# A two-helix minibinder against a DUF806 family protein

The surface covered on this DUF806 family protein ran from its N-terminal loop and a short helix across exposed strands and their neighboring loops. It mixed hydrophobic side chains with charges and accessible backbone groups. A 66-residue minibinder lay over it with two helices.

Target sequence: MIELPVISVRKLIVAANFDWVDQGNIVTSVLPADIDESVTSILLRDASSEGLAMHGDNMPHALAARVEVQIFFKKDLDVNPLGCKLLAMNMLSQNGWLVDTDRPLSADPDTGQFTATFYVKKKIIY

Starting binder: DLYARLFFLYQRINRINRRYIEEVEKAAAGGNPDAYRYYRRKARRASRVLERIINRLEELQDEMQQ

Predicted complex (target, then binder):
Amino acid sequence: MIELPVISVRKLIVAANFDWVDQGNIVTSVLPADIDESVTSILLRDASSEGLAMHGDNMPHALAARVEVQIFFKKDLDVNPLGCKLLAMNMLSQNGWLVDTDRPLSADPDTGQFTATFYVKKKIIY
Amino acid sequence: DLYARLFFLYQRINRINRRYIEEVEKAAAGGNPDAYRYYRRKARRASRVLERIINRLEELQDEMQQ
């Protein structure tokens, strides 16, 4: 049984129990524009390039899983955003999700809200 | 089986929703309020469907683990 990449990554982030993000703010199905700026949130989106690995034939298949991880830091910032980003990247790497793309921290010019974005990948053989 | 159908349905809807989100960003940058409202509504509906699929997949996984 193949788990959705976003479910796999969400479980790892929840299990890491970072003190700078509440479990209820690790989400997979909200728009960035709808993120609550008063809390830190982690938004996970499936960024896999192929879904065809789930064909029902008898051949072994691999899923080239890719997940976009976005951390929206609360407006009233009380943590080091780069430090938090590195903690999340390192934890996922230690659990077999390798960083594929890393983007510089961004700040909203109007609100000053920091956002960290990176991509992780894993080849899932089944 | 139901798990496989939901897995592939999620991936199909997710690809469509990524396009909706791109159109929202494009409309915001271009100052097109009608397109912004249209695609934001589409993206919100798709996102709610995706959330339900994820919840159902997690339930099915838990049932299989018992």

Every structure, and every judgment that binding rose, fell or held steady, came from computation rather than experiment. Each mutant of the binder was compared with the parent sequence, the best design up to that point.

## The central strands and the flanking loops

The first mutant combined Gln11Glu and Ile21Val in helix 1. Gln11 had only grazed target Asp46 and Leu63, while Ile21 lay against target Leu31 and Arg45. Computed binding went down, and the model could not place the binder with confidence. A new negative charge near the aspartate may have been repelled, or the shorter valine may have lost packing.

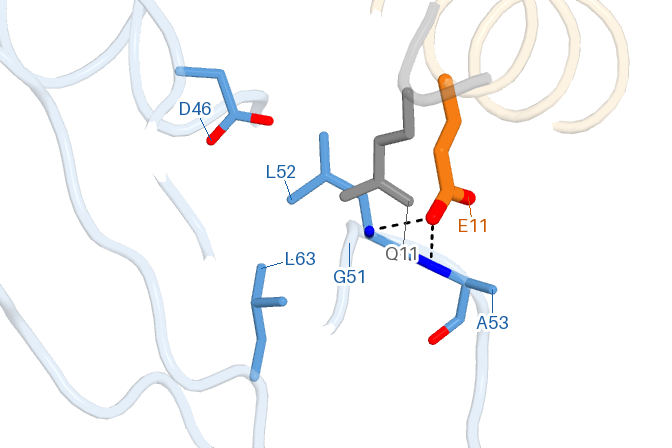
Gln11Glu near target Asp46 and Leu63, with the old side chain gray, the new one orange and target residues blue. These views use one predicted model apiece and draw its polar contacts as dashes; some don't hold up in repeat predictions, and the text doesn't count them.

Ala43Gln and Gln61Asn came next, in helix 2. Ala43 had rested on target Leu31, and Gln61 had touched target Met1 and hydrogen-bonded to target Glu3. The pair was less likely to bind, by the model. The pose shifted: Gln43 merely brushed target Arg45, Asn61 kept only the methionine, and binder Arg40 lost its salt bridge to target Asp34. Asparagine was plausibly too short, though glutamine may also have crowded the alanine's site.

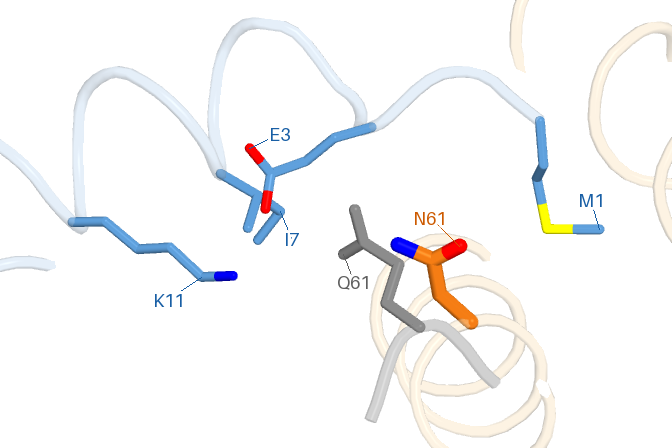
Gln61Asn beside target Met1, Glu3, Ile7 and Lys11.

Arg18Phe was paired with Glu51Gln. Arg18 had lightly touched target Arg45, Asp46, Ala47 and Glu68, while Glu51 lay on target Ser29 with a backbone hydrogen bond. Predicted binding was essentially unchanged. Phe18 settled against target Asp46 and Ala47, and Gln51 still packed and hydrogen-bonded with the serine. A ring may have had little to gain on such a polar patch.

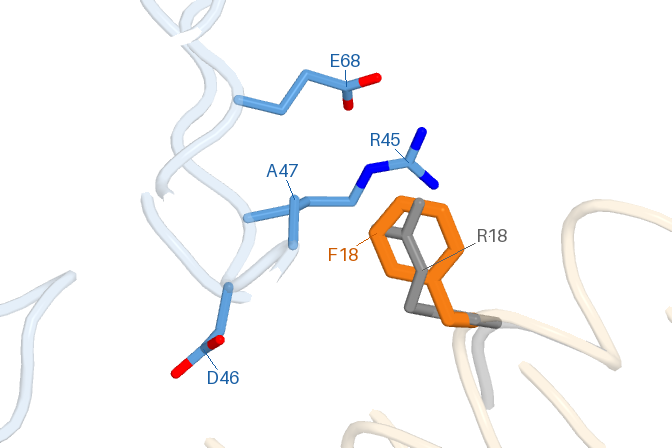
Arg18Phe beside target Arg45, Asp46, Ala47 and Glu68.

Glu51Gln was then combined with Lys42Gln, again replacing the glutamate on target Ser29, along with a lysine that had no lasting target contact. This mutant scored about level with the parent sequence. Gln42 stayed clear of the target, while Gln51 lay on the serine and hydrogen-bonded to target Thr28. These small hydroxyl-bearing residues apparently accepted an amide as readily as a carboxylate.

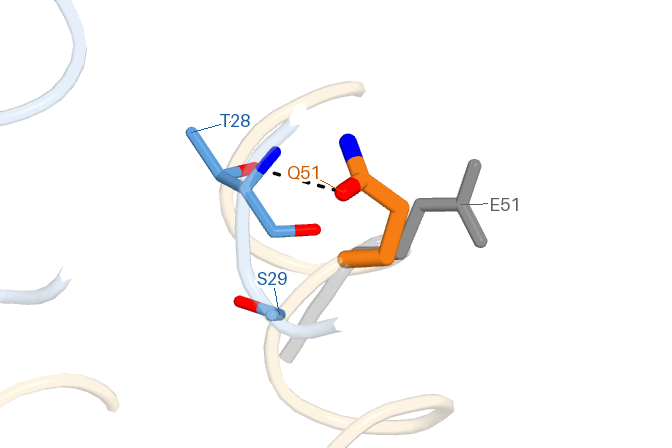
Glu51Gln next to target Thr28 and Ser29.

Leu50Ile altered a helix 2 residue that had scarcely reached target Ser29. The substitution reduced predicted binding. Ile50 actually packed against the serine, and binder Tyr10 gained a hydrogen bond to target Asp46, so the contacts did not explain the loss. Isoleucine branches close to the backbone and may have suited the helix less well.

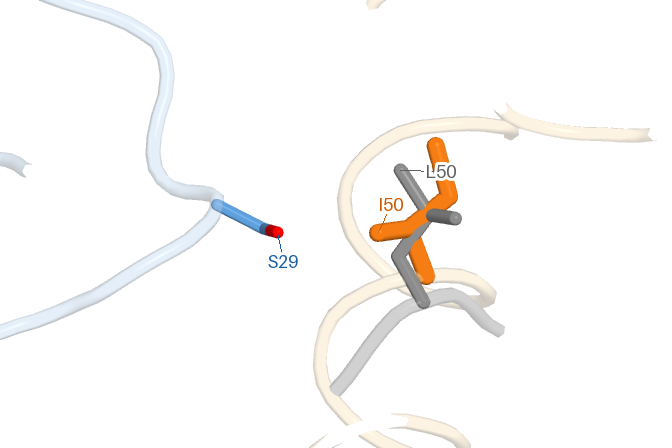
Leu50Ile next to target Ser29.

## The N-terminal loop and the adjoining helix

Phe7Pro and Tyr10Leu replaced neighboring rings on helix 1. Phe7 had covered target Ile2 and Leu4, and Tyr10 had shared that leucine. Computed binding fell sharply, and no reliable pose emerged. Proline lacks the backbone NH that a helix needs, so it probably distorted helix 1, but the loss of aromatic surface at either position could also have contributed.

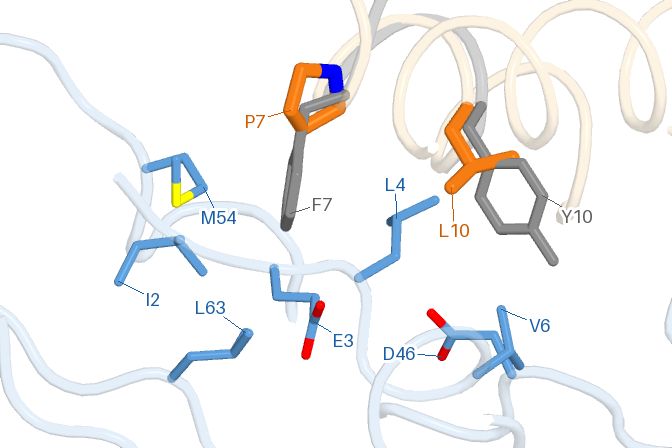
Phe7Pro and Tyr10Leu, overlaid on the parent's pose, near target Ile2, Leu4 and Asp46.

Tyr3Glu was tested with Ile21Leu. Tyr3 had packed against target Met1 and Ile2 and hydrogen-bonded to the latter's backbone, while Ile21 touched target Leu31 and Arg45. The mutant scored below the parent sequence, with its placement left uncertain. A carboxylate would be a poor cover for hydrophobic side chains, although the altered shape at position 21 could equally have mattered.

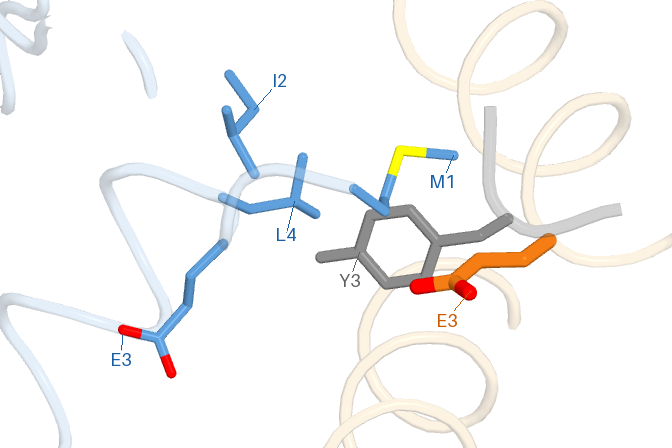
Tyr3Glu beside target Met1, Ile2, Glu3 and Leu4.

Near the end of helix 2, Met64Thr shortened a side chain resting on target Met1. Computed binding held roughly steady. Thr64 kept that contact, although binder Gln61 stopped packing against target Glu3. This peripheral site seemed not to need a long side chain.

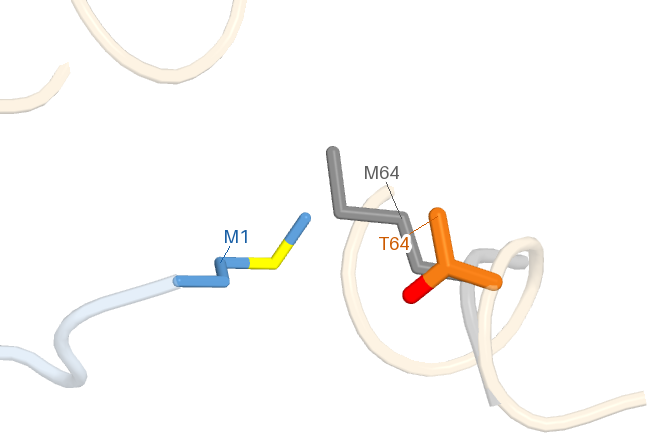
Met64Thr next to target Met1.

Glu58Asp removed one methylene group from a residue lying against Ile7 in the target's helix. The binder became far less likely to bind, by the model, and could no longer be positioned confidently. Aspartate kept the charge, so the likely causes were its shorter reach and its weaker tendency to form a helix.

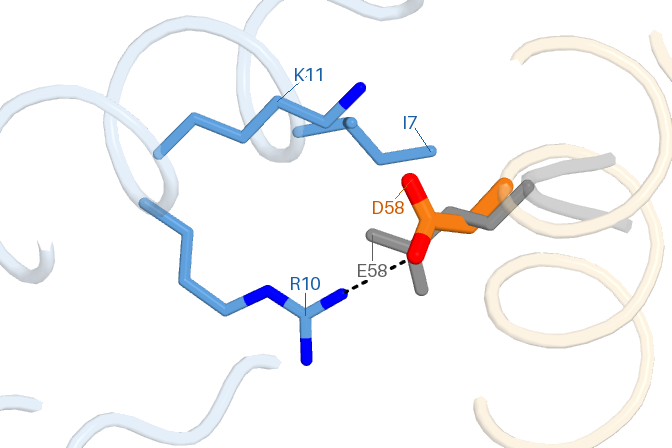
Glu58Asp near target Ile7, Arg10 and Lys11.

Asn14His was joined with Gln61Lys. Asn14 had hydrogen-bonded to the backbone of target Asp46, and Gln61 had contacted target Met1 and Glu3. Predicted binding was reduced. His14 preserved the backbone bond, and Lys61 formed a salt bridge with target Glu3 but came close to the like-charged target Lys11. Binder Glu58 also came off target Ile7. Repulsion and lost packing may have outweighed the new charge pairing.

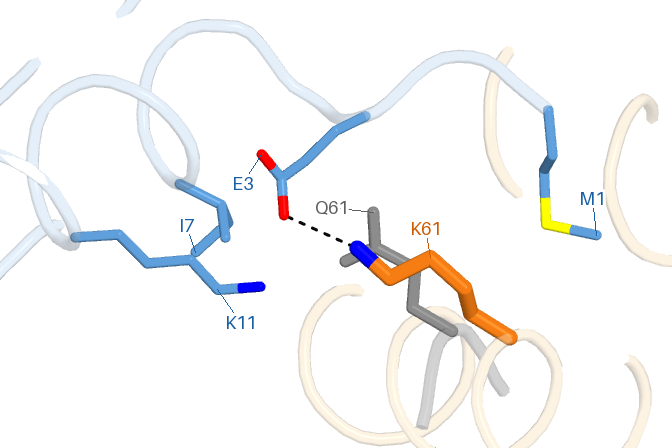
Gln61Lys among target Met1, Glu3, Ile7 and Lys11.

Another mutant carried Glu51Gln and Gln61Tyr, changing the residue on target Ser29 and the one over target Met1 and Glu3. Computed binding went up, and this became the parent sequence. Gln51 hydrogen-bonded to target Thr28, while Tyr61 spread across target Met1, Ile2 and Glu3. Elsewhere, binder Ile54 reached target Leu4, and binder Asn14 lost its backbone bond. The broad ring was the likelier contributor, since earlier Glu51Gln mutants had been neutral, but it was not tested alone.

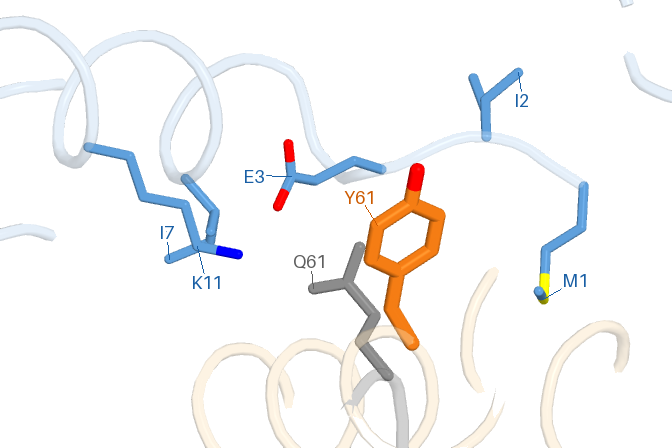
Gln61Tyr beside target Met1, Ile2 and Glu3.

Phe7Tyr and Leu9Ile followed in helix 1. In the new parent sequence, Phe7 touched target Ile2, Leu4 and Met54, whereas Leu9 had no consistent partner on the target. The mutant scored above its parent, and both substitutions were carried forward. Tyr7 kept target Ile2 and Leu4 but left the methionine, Ile9 remained off the interface, and binder Asn14 recovered its bond to the target Asp46 backbone. Helix 1 may have seated better, though neither substitution could be credited separately.

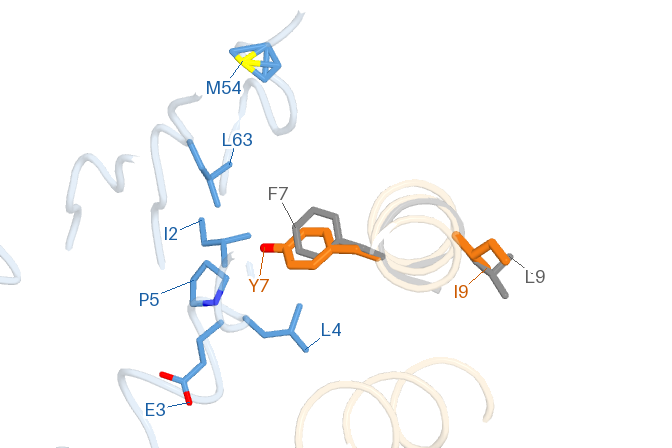
Phe7Tyr and Leu9Ile, with target Ile2, Leu4 and Met54.

## Along the face of helix 2

Arg44Trp and Glu58Ile replaced an arginine salt-bridged to target Asp34 and the glutamate on target Ile7. Together they lowered predicted binding. Trp44 only skimmed target Leu31 and Asp34, while Ile58 kept the isoleucine contact. Binder Ser47 lost its backbone hydrogen bond to target Ser29, and binder Asp62 its salt bridge to target Lys11. The hydrophobic replacements seemed to cost polar contacts without adding much packing.

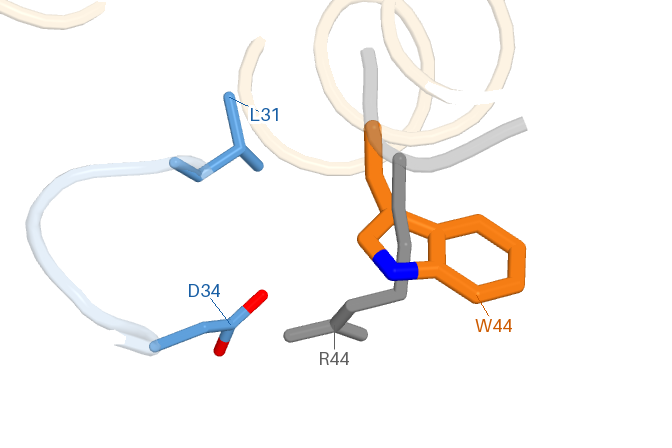
Arg44Trp near target Leu31 and Asp34.

Arg44His changed the partner of target Asp34 again, this time with Leu57Tyr, at a leucine resting on target Leu4. The result was less likely to bind, by the model. His44 made only glancing contact. Tyr57 added target Met1 and a hydrogen bond to the target Ile2 backbone, but binder Tyr7 lost that isoleucine, and the Ser47 bond to the target disappeared. The added ring may have displaced its neighbor, or histidine may have lacked arginine's reach.

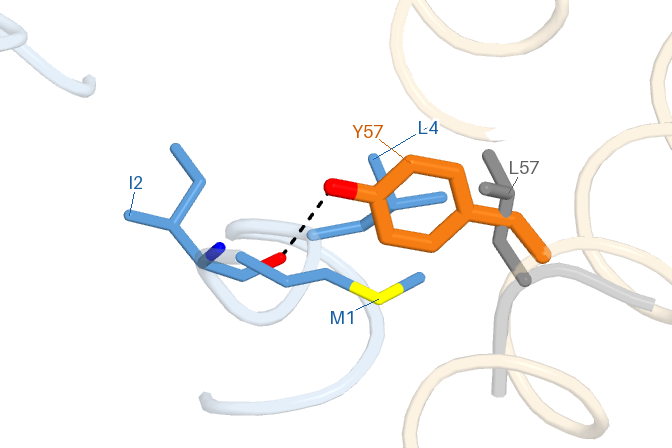
Leu57Tyr beside target Met1, Ile2 and Leu4.

Glu58Met changed only the glutamate lying on target Ile7. Computed binding declined. Met58 still packed there, yet the bonds from binder Ser47 to target Ser29 and binder Asp62 to target Lys11 were lost. Taken with the aspartate and isoleucine mutants, this suggested that the position needed both length and negative charge, perhaps because of the nearby target lysine.

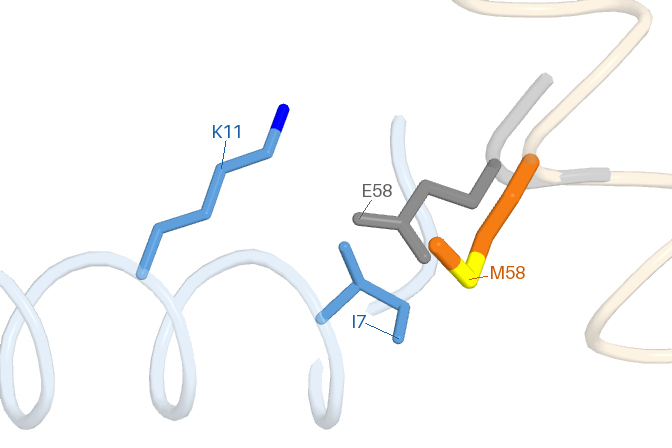
Glu58Met near target Ile7 and Lys11.

Tyr61Phe and Asp62Glu were conservative substitutions. Tyr61 had covered target Met1, Ile2 and Glu3, and Asp62 had paired with target Lys11 while sitting near the like-charged target Glu3. Predicted binding barely moved, and the parent sequence was retained. Phe61 and Glu62 reproduced those contacts, suggesting that the ring mattered more than its hydroxyl and that either acid could reach the lysine.

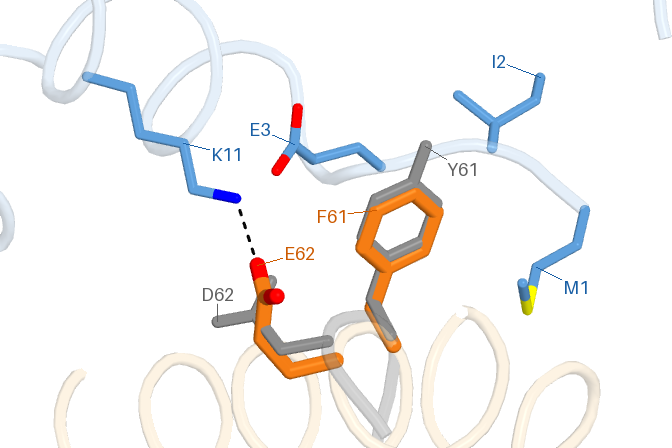
Tyr61Phe and Asp62Glu with target Met1, Ile2, Glu3 and Lys11.

## The strand edge and the far end of the interface

Ser47Gly removed the side chain from a residue with a backbone hydrogen bond to target Ser29. Predicted binding improved, and the mutant became the parent sequence. Gly47 kept the bond. Binder Tyr36 now packed on target Pro109, and binder Glu25 paired with target Arg103 despite nearing target Glu68, while binder Arg44 gave up its salt bridge to target Asp34. Glycine usually destabilizes helices, but here it may have let the binder settle closer to the target.

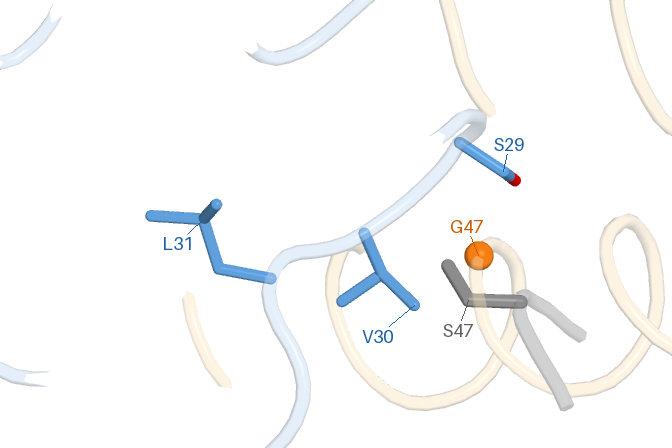
Ser47Gly beside target Ser29, Val30 and Leu31.

Glu25Ala and Arg40Val replaced residues that formed salt bridges with target Arg103 and Asp110, respectively. This mutant scored below the parent sequence. Neither new side chain held a target contact, binder Tyr36 left target Pro109, and binder Arg18 lost a salt bridge to target Glu68. Long, charged side chains probably helped secure this end, although their separate contributions were unresolved.

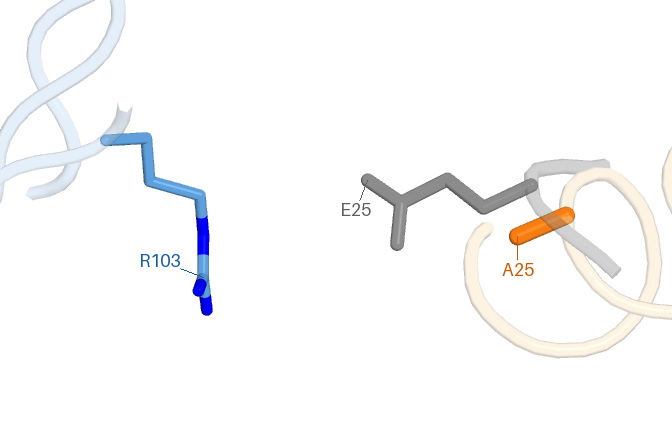
Glu25Ala near target Arg103.

## The interface as a whole

The best design carried Phe7Tyr, Leu9Ile, Ser47Gly, Glu51Gln and Gln61Tyr. It was far more likely to bind than the starting design, by the model, and its interface was confidently predicted.

Final binder: DLYARLYFIYQRINRINRRYIEEVEKAAAGGNPDAYRYYRRKARRAGRVLQRIINRLEELYDEMQQ

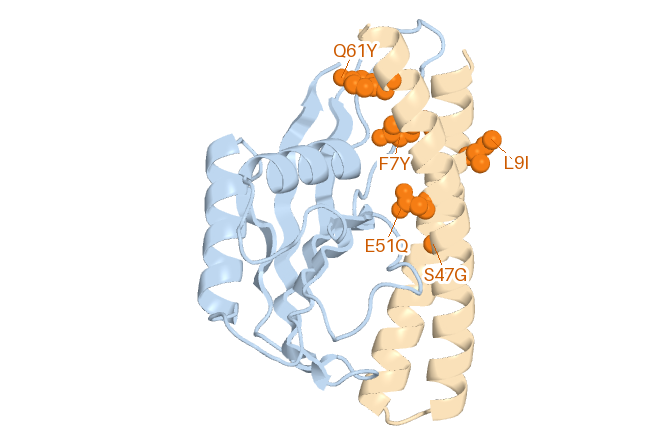
The final complex, with the target pale blue, the binder pale orange and side chains that differ from the start as orange spheres.

The predictions favored aromatic rings at binder positions 3, 7, 10 and 61 around the target's N-terminal loop, with binder Ile54 and Leu57 closing over target Leu4. Tyrosine and phenylalanine both served at 61. Beside the target's helix, they favored glutamate at binder position 58 and an acid at 62, facing target Lys11.

Around target Thr28 and Ser29, the preferred binder residues were glycine at 47, leucine at 50 and a polar side chain at 51. Binder Tyr10 and Asn14 hydrogen-bonded to target Asp46, and binder Ile21 packed on target Arg45. At the far end, the model favored complementary charges, with binder Arg18, Glu25 and Arg40 meeting target Glu68, Arg103 and Asp110. Binder Arg44, finally bonded to the target Leu31 backbone, also seemed worth keeping.

The predictions argued most directly against shortening or neutralizing binder Glu58 and against isoleucine at 50. Paired substitutions also cautioned against proline in helix 1, acids at 3 or 11, asparagine or lysine at 61, rings at 44 or 57, and stripping the distant charges. An added contact was not enough when it came at the expense of others.